# Substitutions in a minibinder designed against Hcp

The target was Hcp, the needle protein of the bacterial type VI secretion system. The site considered here consisted of β-strands and their flanking loops, presenting a mixture of small polar, aliphatic and charged side chains.

Target sequence: MAAPRTAQLKVDGCEDREVTYVQYQFNQQIDVEGQPTGTTRGGVINLKVKSTDAGNTDLLEWTCDSYGSKNGTITWPNKLGGIMKTLSFIDAYCVSYEEVYDDTNTDRMYESITITCRQLTVTGKGSVEYDNHWAL

Starting binder, a helical minibinder of 78 residues: SNLFEDMDPKSAEKLAKTLIKIVKSSVKKGVVSKKNQKEFDKVAAQFRKDLKNGDKDKYKNLIKLMKMIVYMFELARQ

Predicted complex (target, then binder):
């Protein structure tokens, strides 16, 4: 039986990582009648990735480098070996890093990160581009 | 294979444009070489031509662009 296909995180200058959890959202504030009162906010992505055997520190180094924005993608495979969905991020910072070791389950070690980016593009059947328009 | 069978041509073109932006930004940061950008841009141009011509295998070069990103990012890690 072939191993399950999983989402992949590709960040420039970093080793590709197998992703086990991805969460991102877009939201607006609403008034008491349920109508939007502000602009859409987004560009934050929460991830869990499997640790590597090699003791890779790329993501921790990224987190500790407050000037180091990076570009990358997160891709979801479909059942046929193609790409079901891609998140593409531009000018992204890793703003939270947690390494977890838990000897009580089969994936003993994983890394949990939060990234924030200026531009996030979600491409599936259609495509949506979001830009935070950060001042430089 | 049809790695993008569920993706409409407009979204496929948008993905390619986004990948071009990623490579260009990565060259500016010194992470990707201009030589590799030039090769990437050649494949991106061919992908646009494939879309215009209505090639049956019109996403073959988009797949190649994704593979080239992996290669260039791996080189940058070394």
């Amino acid at each position: 039986m072939a191993a399950p296909r999983t989402a992949q995180l590709k960040v420039d200058g970093c080793e590709d990582r197998e992703v086990t959890y991805v969460q991102y959202q877009f939201n607006q504030q609403i008034d008491v009648e349920g109508q939007p009162t502000g602009t859409t906010r987004g560009g934050v992505i929460n991830l869990k990735v499997k640790s590597t055997d090699a003791g890779n520190t790329d993501l921790l180094e990224w987190t500790c480098d407050s000037y180091g924005s990076k570009n990358g993608t997160i891709t979801w495979p479909n059942k046929l070996g193609g790409i079901m969905k891609t998140l593409s991020f531009i000018d992204a910072y890793c703003v939270s890093y947690e390494e977890v070791y838990d000897d009580t389950n089969t994936d003993r070690m994983y890394e949990s990160i939060t990234i924030t980016c200026r531009q996030l593009t979600v491409t599936g059947k259609g495509s949506v581009e979001y830009d935070n328009h950060w001042a430089l | 294979s049809n790695l993008f069978e569920d993706m409409d041509p407009k979204s496929a073109e948008k993905l390619a444009k986004t990948l071009i932006k990623i490579v260009k930004s990565s060259v500016k940061k010194g992470v990707v070489s201009k030589k590799n950008q030039k090769e990437f841009d050649k494949v991106a141009a061919q992908f646009r031509k494939d879309l215009k011509n209505g090639d049956k295998d019109k996403y073959k070069n988009l797949i190649k662009l994704m593979k080239m990103i992996v290669y260039m990012f791996e080189l940058a890690r070394q």

All structures and outcomes below came from computational prediction, and none was measured in an experiment. Each mutant was built from, and compared with, the best design at that point, termed the reference. The first reference was the starting binder, which could not be placed on Hcp with confidence.

## V70D

Binder Val70, in helix 3, had no assignable contacts and was replaced by aspartate. V70D was expected to leave the complex with Hcp about as stable as before, and it was not carried forward. Asp70 lay against target Lys10 but also close to target Asp16, so attraction to one may have been offset by repulsion from the other.

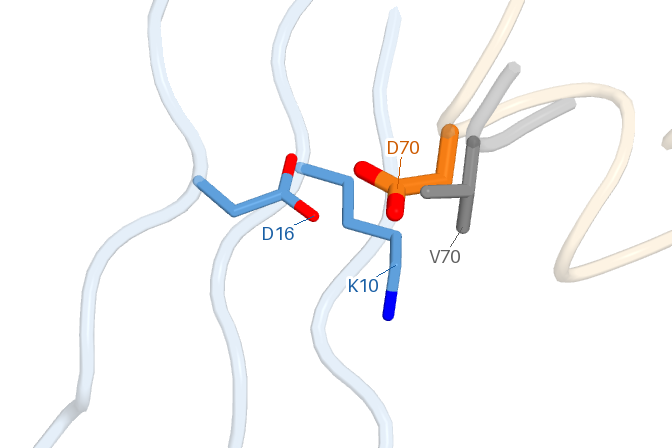
V70D with target Lys10 and Asp16; in the close-ups, the old side chain is gray, the new one orange and target residues blue. Here and below, any dashes link polar atoms that lie close in one sampled model; the text counts only contacts that most of the models share.

## M66R

Arginine replaced binder Met66, a helix 3 residue with no established partner on Hcp. When M66R was put into the binder, predicted affinity fell, and methionine was kept. The mutant had no reliable placement either, so contacts could not explain the result. A charge in place of a hydrophobic side chain may have disturbed the binder's own packing.

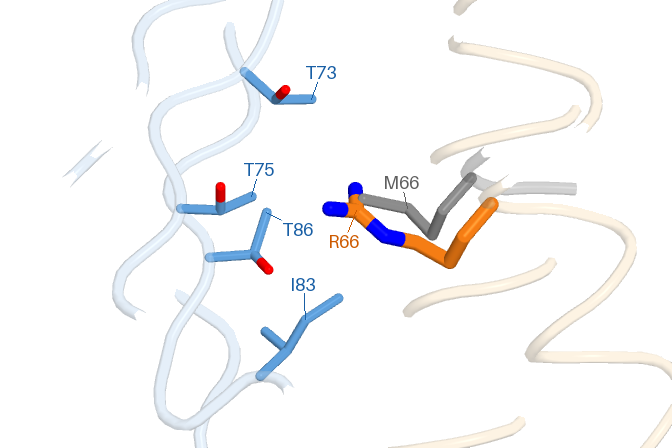
M66R with target Thr73, Thr75, Ile83 and Thr86.

## K21A

Binder Lys21, in helix 1 and without defined contacts, was shortened to alanine. With K21A made, the binder was predicted to bind Hcp worse, so the reference stood. The substitution removed a long, positively charged side chain, but the complex was too uncertain to show what had been lost.

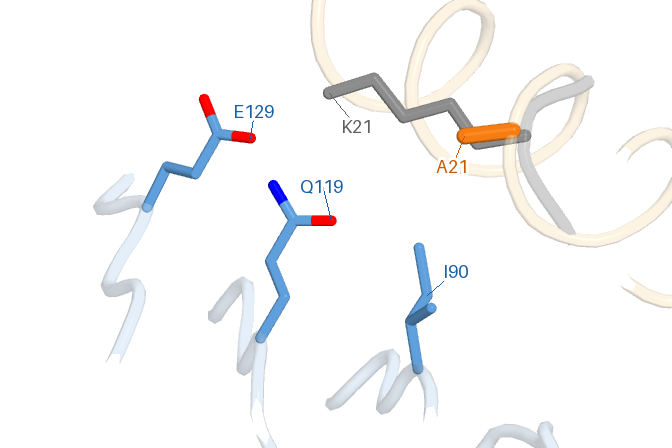
K21A with target Ile90, Gln119 and Glu129.

## L15S/L19Y

Binder Leu15 and Leu19, a turn apart in helix 1 and with no known partners, became serine and tyrosine. Recognition of Hcp was expected to deteriorate, and neither substitution was retained. The binding mode remained unresolved. One side chain became small and polar while the other grew bulkier, and their effects could not be separated.

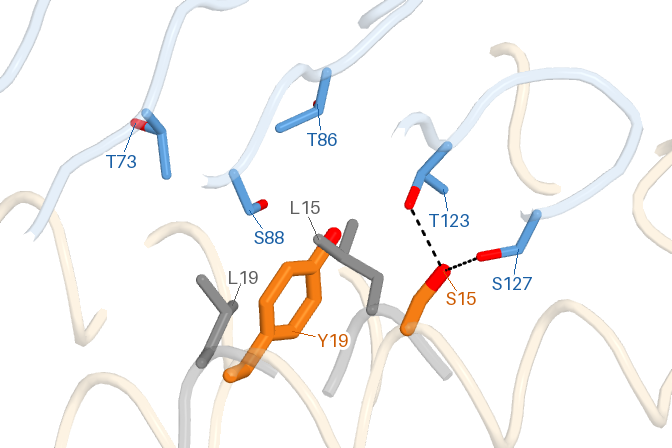
L15S/L19Y with target Thr73, Thr86, Ser88, Thr123 and Ser127.

## S25R

Binder Ser25, in helix 1, had no dependable contacts and was exchanged for arginine. With S25R engineered in, Hcp was predicted to find the binder a looser partner, and serine stayed. A large cation may have been hard to accommodate here, although no trustworthy geometry was available to support that inference.

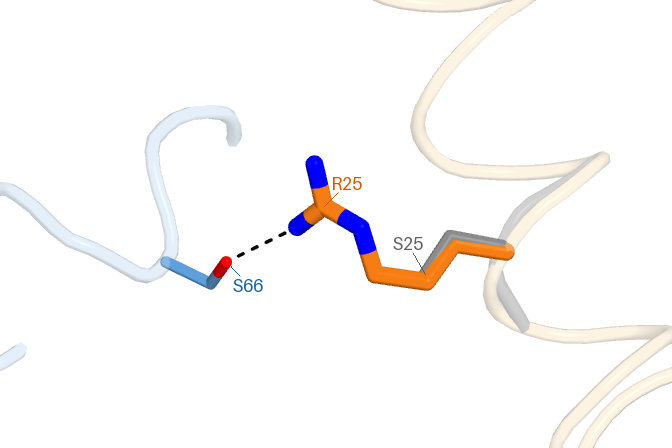
S25R with target Ser66, the old binder superposed on the new pose.

## E5L/I22Y

Leucine replaced Glu5 in the binder's N-terminal loop, and tyrosine replaced Ile22 in helix 1; neither original had identifiable partners. Relative to the reference, E5L/I22Y made the computed interaction weaker, and the pair was dropped. The mutant's orientation was uncertain, and the loss could not be assigned to either substitution.

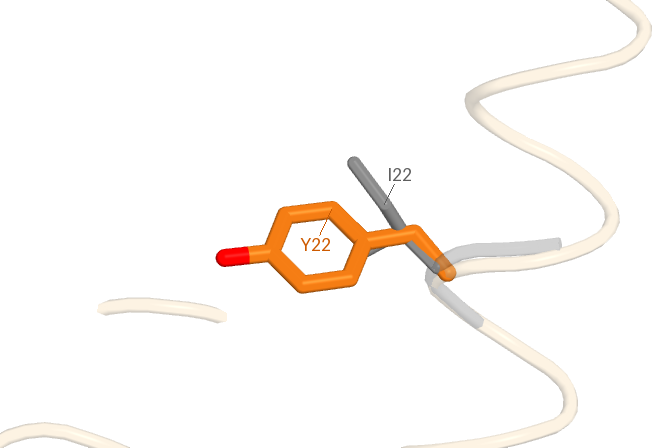
I22Y, with the old binder superposed on the new pose and no target residue near enough to draw.

## K29N

Binder Lys29, late in helix 1 and with undetermined contacts, was changed to asparagine. K29N was expected to weaken the complex and was not adopted. Asparagine can form hydrogen bonds but lacks the reach and charge of lysine; the poorly defined complex did not reveal whether either mattered.

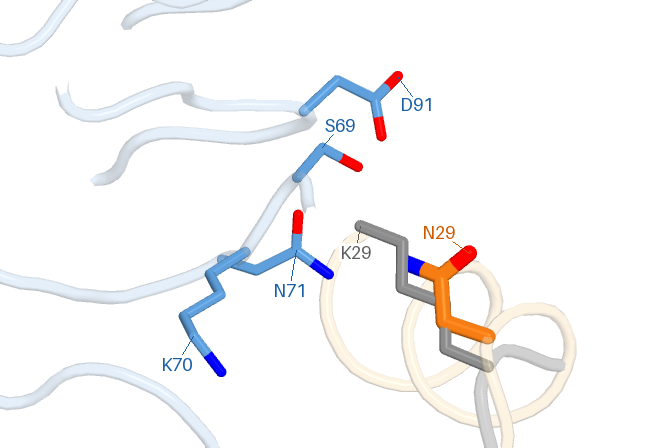
K29N with target Ser69, Lys70, Asn71 and Asp91.

## R77P

Proline was introduced at binder Arg77, which lay at the end of helix 3 with no settled position against Hcp. Modelled affinity fell when R77P was put in, and arginine was kept. No new contacts could be assigned. Proline removes both the charge and a backbone hydrogen-bond donor, so it may have cost an interaction or frayed the helix.

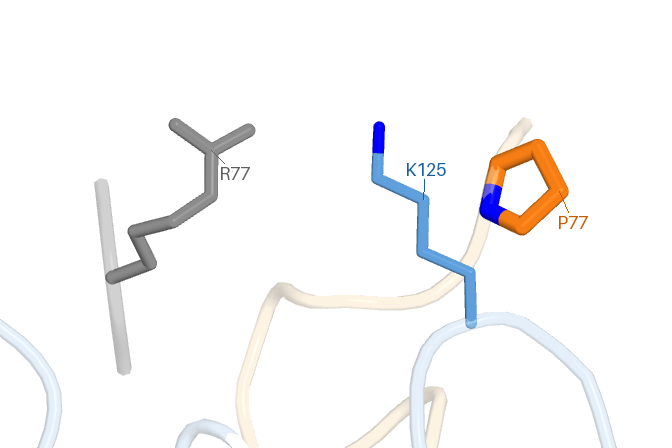
R77P with target Lys125, the old binder superposed on the new pose.

## V31Y

Binder Val31, in the loop after helix 1, had no known contacts and was enlarged to tyrosine. The resulting mutant was predicted to bind worse and was set aside. Its docking remained ambiguous, leaving no structural explanation for why the compact valine fared better than an aromatic ring.

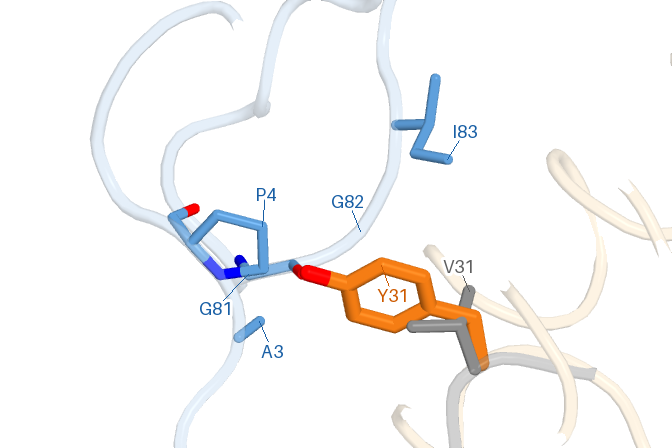
V31Y with target Ala3, Pro4, Gly81, Gly82 and Ile83, the old binder superposed on the new pose.

## S11Y/S25H

Binder Ser11 and Ser25, both in helix 1 and without assigned partners, became tyrosine and histidine. Predicted recognition of Hcp deteriorated, and both serines were retained. No dependable interface emerged. As with S25R, the result was compatible with limited room at position 25, but Tyr11 could equally have been responsible.

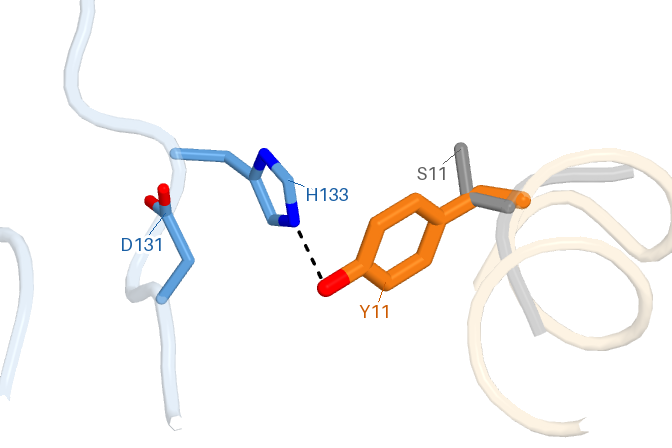
S11Y with target Asp131 and His133, the old binder superposed on the new pose.

## E5Q/A76S

The binder's loop residue Glu5 became glutamine and its helix 3 residue Ala76 became serine; the contacts of both were unknown. Hcp was expected to find this mutant a looser partner, so it was discarded. Its uncertain placement gave no explanation. Both mutants that neutralized Glu5 had fared worse, but each also carried another substitution.

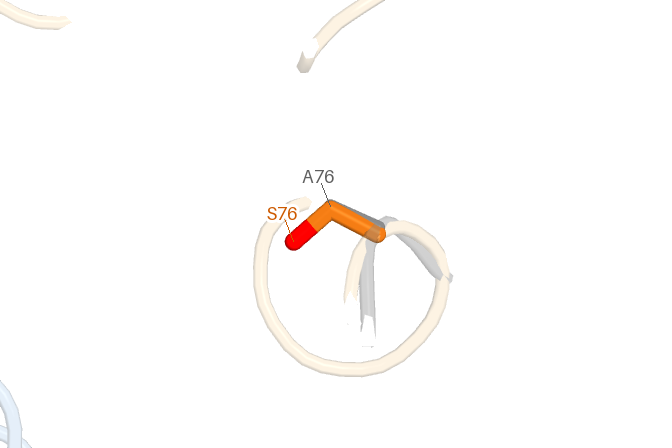
A76S, with the old binder superposed on the new pose and no target residue near enough to draw.

## M7F

Binder Met7, in the N-terminal loop, had no resolved contacts and was replaced by phenylalanine. Relative to the reference, M7F made the predicted interaction weaker and was not kept. The binder still lacked a well-defined position, suggesting that a nonpolar ring here was not enough to anchor it.

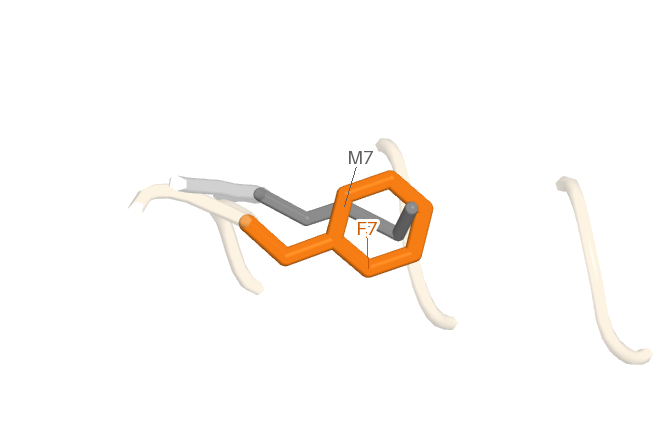
M7F, with the old binder superposed on the new pose and no target residue near enough to draw.

## M7H

The same binder methionine, with its partners still undefined, was changed to histidine. M7H was expected to weaken the complex, and the starting binder remained the reference. This smaller, polar ring also yielded no reliable contacts from which to infer a cause.

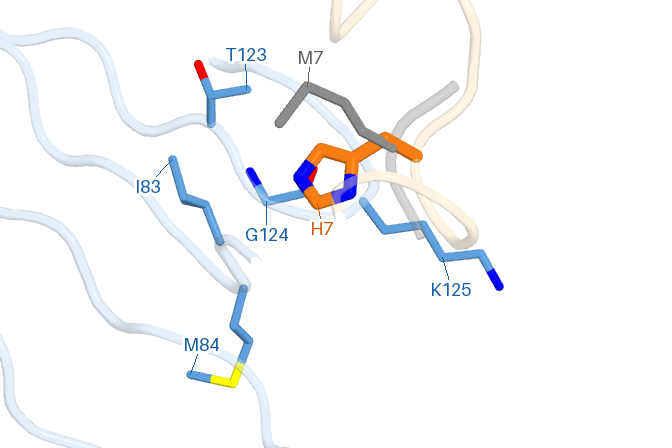
M7H with target Ile83, Met84, Thr123, Gly124 and Lys125.

## M7Y/V70D

Tyrosine at binder Met7 in the loop was combined with aspartate at Val70 in helix 3; neither original residue had established contacts. When M7Y/V70D was put into the binder, predicted affinity rose sharply, and this mutant became the reference.

Tyr7 rested against target Ile83, Thr123 and Gly124 and formed hydrogen bonds with both the side chains and the backbone of target Thr86 and Thr123. Binder Asp70 made a salt bridge with target Lys10, though it remained near target Asp16. Because V70D alone had changed little, the gain appeared to need Tyr7, whose ring and hydroxyl plausibly suited this partly nonpolar, partly polar patch. M7Y was not examined alone, so cooperation with Asp70 remained possible.

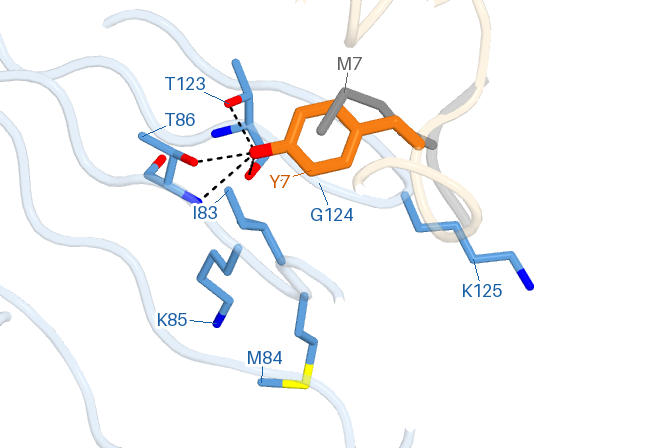
M7Y with target Ile83, Met84, Lys85, Thr86, Thr123, Gly124 and Lys125.

## Y7T

Threonine replaced binder Tyr7, the loop residue that engaged target Ile83, Thr86, Thr123 and Gly124. With Y7T made, the binder was predicted to bind far worse, and tyrosine was retained.

Thr7 offered only hydrogen bonding to the backbone of target Gly124. Binder Asp6 lost its hydrogen bond to target Asn78, and binder Ser11 lost those to the backbone of target Gly124 and Gly126. A new main-chain hydrogen bond between binder Asp8 and target Lys125 did not compensate. A hydroxyl on a short side chain apparently could not stand in for tyrosine, which probably also held neighboring residues in position.

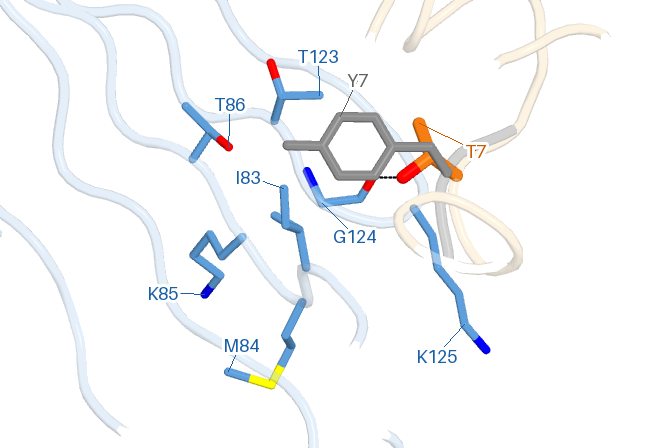
Y7T with target Ile83, Met84, Lys85, Thr86, Thr123, Gly124 and Lys125.

## L19R

Binder Leu19, in helix 1, only grazed target Thr73 and was changed to arginine. Recognition of Hcp was expected to deteriorate greatly, so leucine stayed.

Arg19 made marginal contact with target Thr73, Thr75 and Thr86. Elsewhere, hydrogen bonding was lost between binder Tyr7 and target Thr123 and between binder Ser11 and the backbone of target Gly124, while binder Lys14 no longer leaned on target Thr121. The threonines offered no countercharge, and accommodating arginine may have shifted helix 1. A position with little direct contact could thus still be sensitive to substitution.

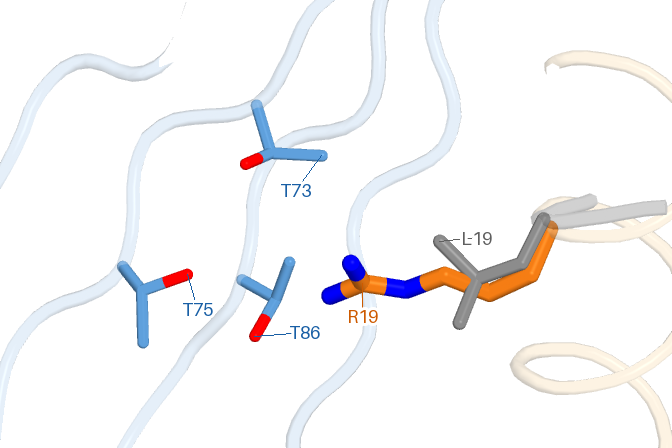
L19R with target Thr73, Thr75 and Thr86.

## L3D

Aspartate replaced binder Leu3, a loop residue that lay against target Gly82 and Ile83 and shared a main-chain hydrogen bond with the latter. With L3D engineered in, Hcp was predicted to find the binder a tighter partner, and the mutant became the reference.

Asp3 preserved the main-chain bond but gave up the packing, so the contacts did not explain the gain. A charged side chain may simply have suited a partly exposed position near the terminus.

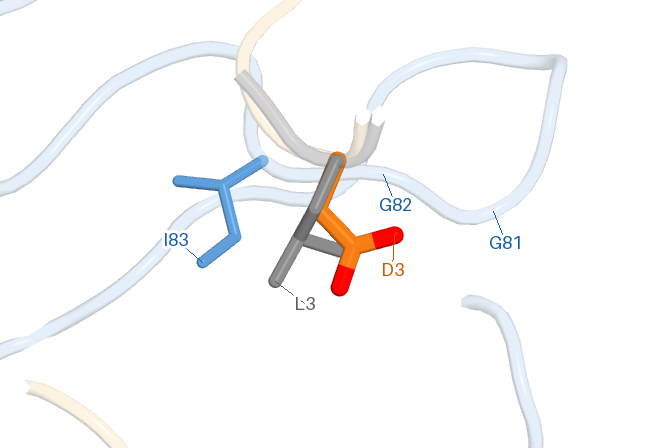
L3D with target Gly81, Gly82 and Ile83.

## D8E

Binder Asp8, a loop residue that brushed target Gly124 and Lys125, was lengthened to glutamate. Relative to the reference, D8E made the modelled interaction neither appreciably stronger nor weaker, and it was not carried forward. Glu8 settled against target Lys125 and formed a main-chain hydrogen bond with it. With the charge conserved and no salt bridge formed, these contacts may have added little.

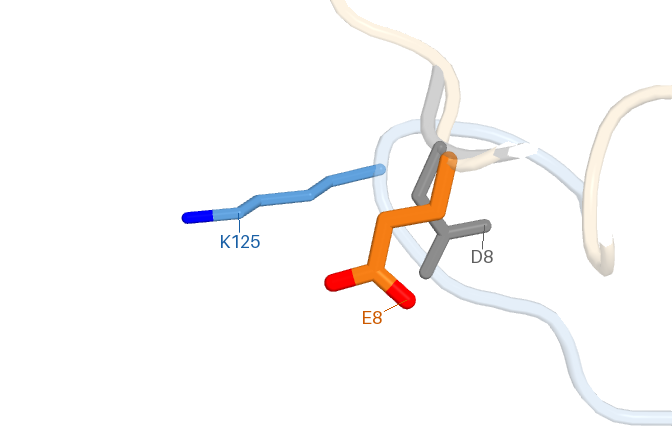
D8E with target Lys125.

## I22M

Binder Ile22, in helix 1, sat against target Asn71 and Ile90 and was replaced by methionine. Recognition of Hcp was predicted to improve, and I22M was incorporated into the reference.

Met22 kept those partners, reached target Gly72 and Ser88, and hydrogen-bonded through its backbone to target Asn71. Binder Tyr7 and Thr18 gained packing against target Lys85 and Thr121, respectively, binder Ser25 gained a hydrogen bond to target Asp91, and binder Asp70 was no longer close to target Asp16. In exchange, binder Lys21 lost its packing with target Ile90, and binder Ser26 its hydrogen bond to target Asp12.

Flexible, unbranched methionine probably let the helix seat more closely on the strands. The earlier loss with E5L/I22Y was consistent with shape mattering more than bulk, although tyrosine was not isolated there.

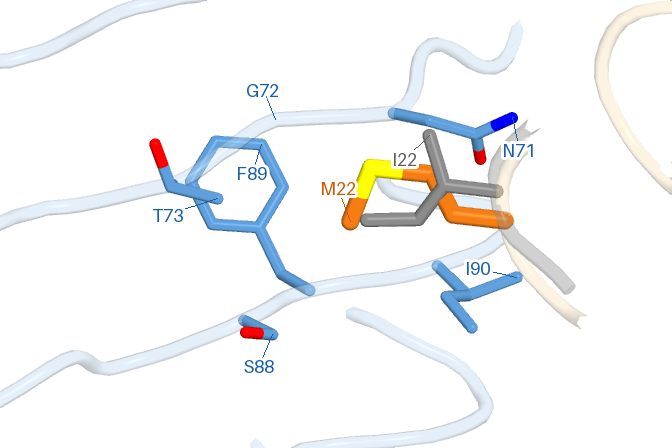
I22M with target Asn71, Gly72, Thr73, Ser88, Phe89 and Ile90.

## L3D/M7Y/I22M/V70D

The best design overall carried L3D/M7Y/I22M/V70D. It was predicted to bind far better than the starting binder, through a confidently modelled interface.

Final sequence: SNDFEDYDPKSAEKLAKTLIKMVKSSVKKGVVSKKNQKEFDKVAAQFRKDLKNGDKDKYKNLIKLMKMIDYMFELARQ

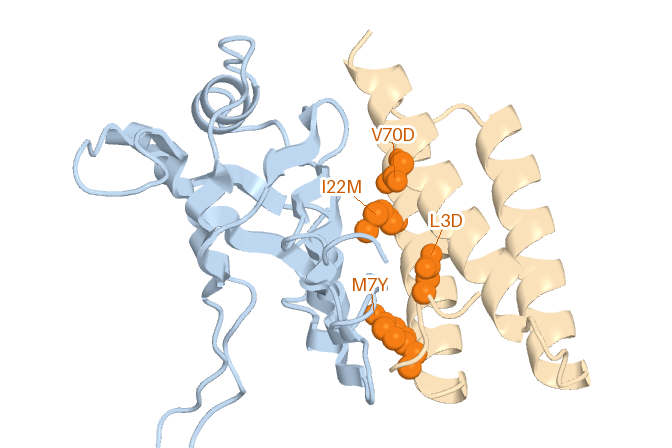
The whole final complex, with Hcp in pale blue, the binder in pale orange and side chains that differ from the start as orange spheres.

The predictions most clearly favored tyrosine at binder position 7, combining packing near target Ile83 with hydrogen bonds to target Thr86 and Thr123. They also favored methionine at position 22, spread across target Asn71, Gly72, Ser88 and Ile90, and aspartate over leucine at position 3, where the main chain made the contact.

Helix 1 carried much of the remaining interface. Small polar binder residues supplied hydrogen bonds, Ser11 to the backbone of target Gly124 and Gly126, and Ser25 and Ser26 to target Asn71, while binder Leu15 covered target Thr86 and Thr123. Salt bridges linked binder Lys14 and Lys21 to target Glu129, and binder Lys29 to target Asp91. From helix 3, binder Asp70 paired with target Lys10 and binder Arg77 with target Glu15, and binder Phe73 lay over target Val11, Asp12 and Asn71. In hindsight, these contacts may account for several early losses, although the binder's placement was then uncertain.

The predictions disfavored shortening Tyr7 to threonine, placing arginine at binder positions 19, 25 or 66, enlarging Val31 to tyrosine, and the charge-removing substitutions K21A, K29N and R77P. Overall, they favored a binder with a tyrosine anchor in its N-terminal loop, aliphatic and small polar side chains against the strands of Hcp, and complementary charges around them.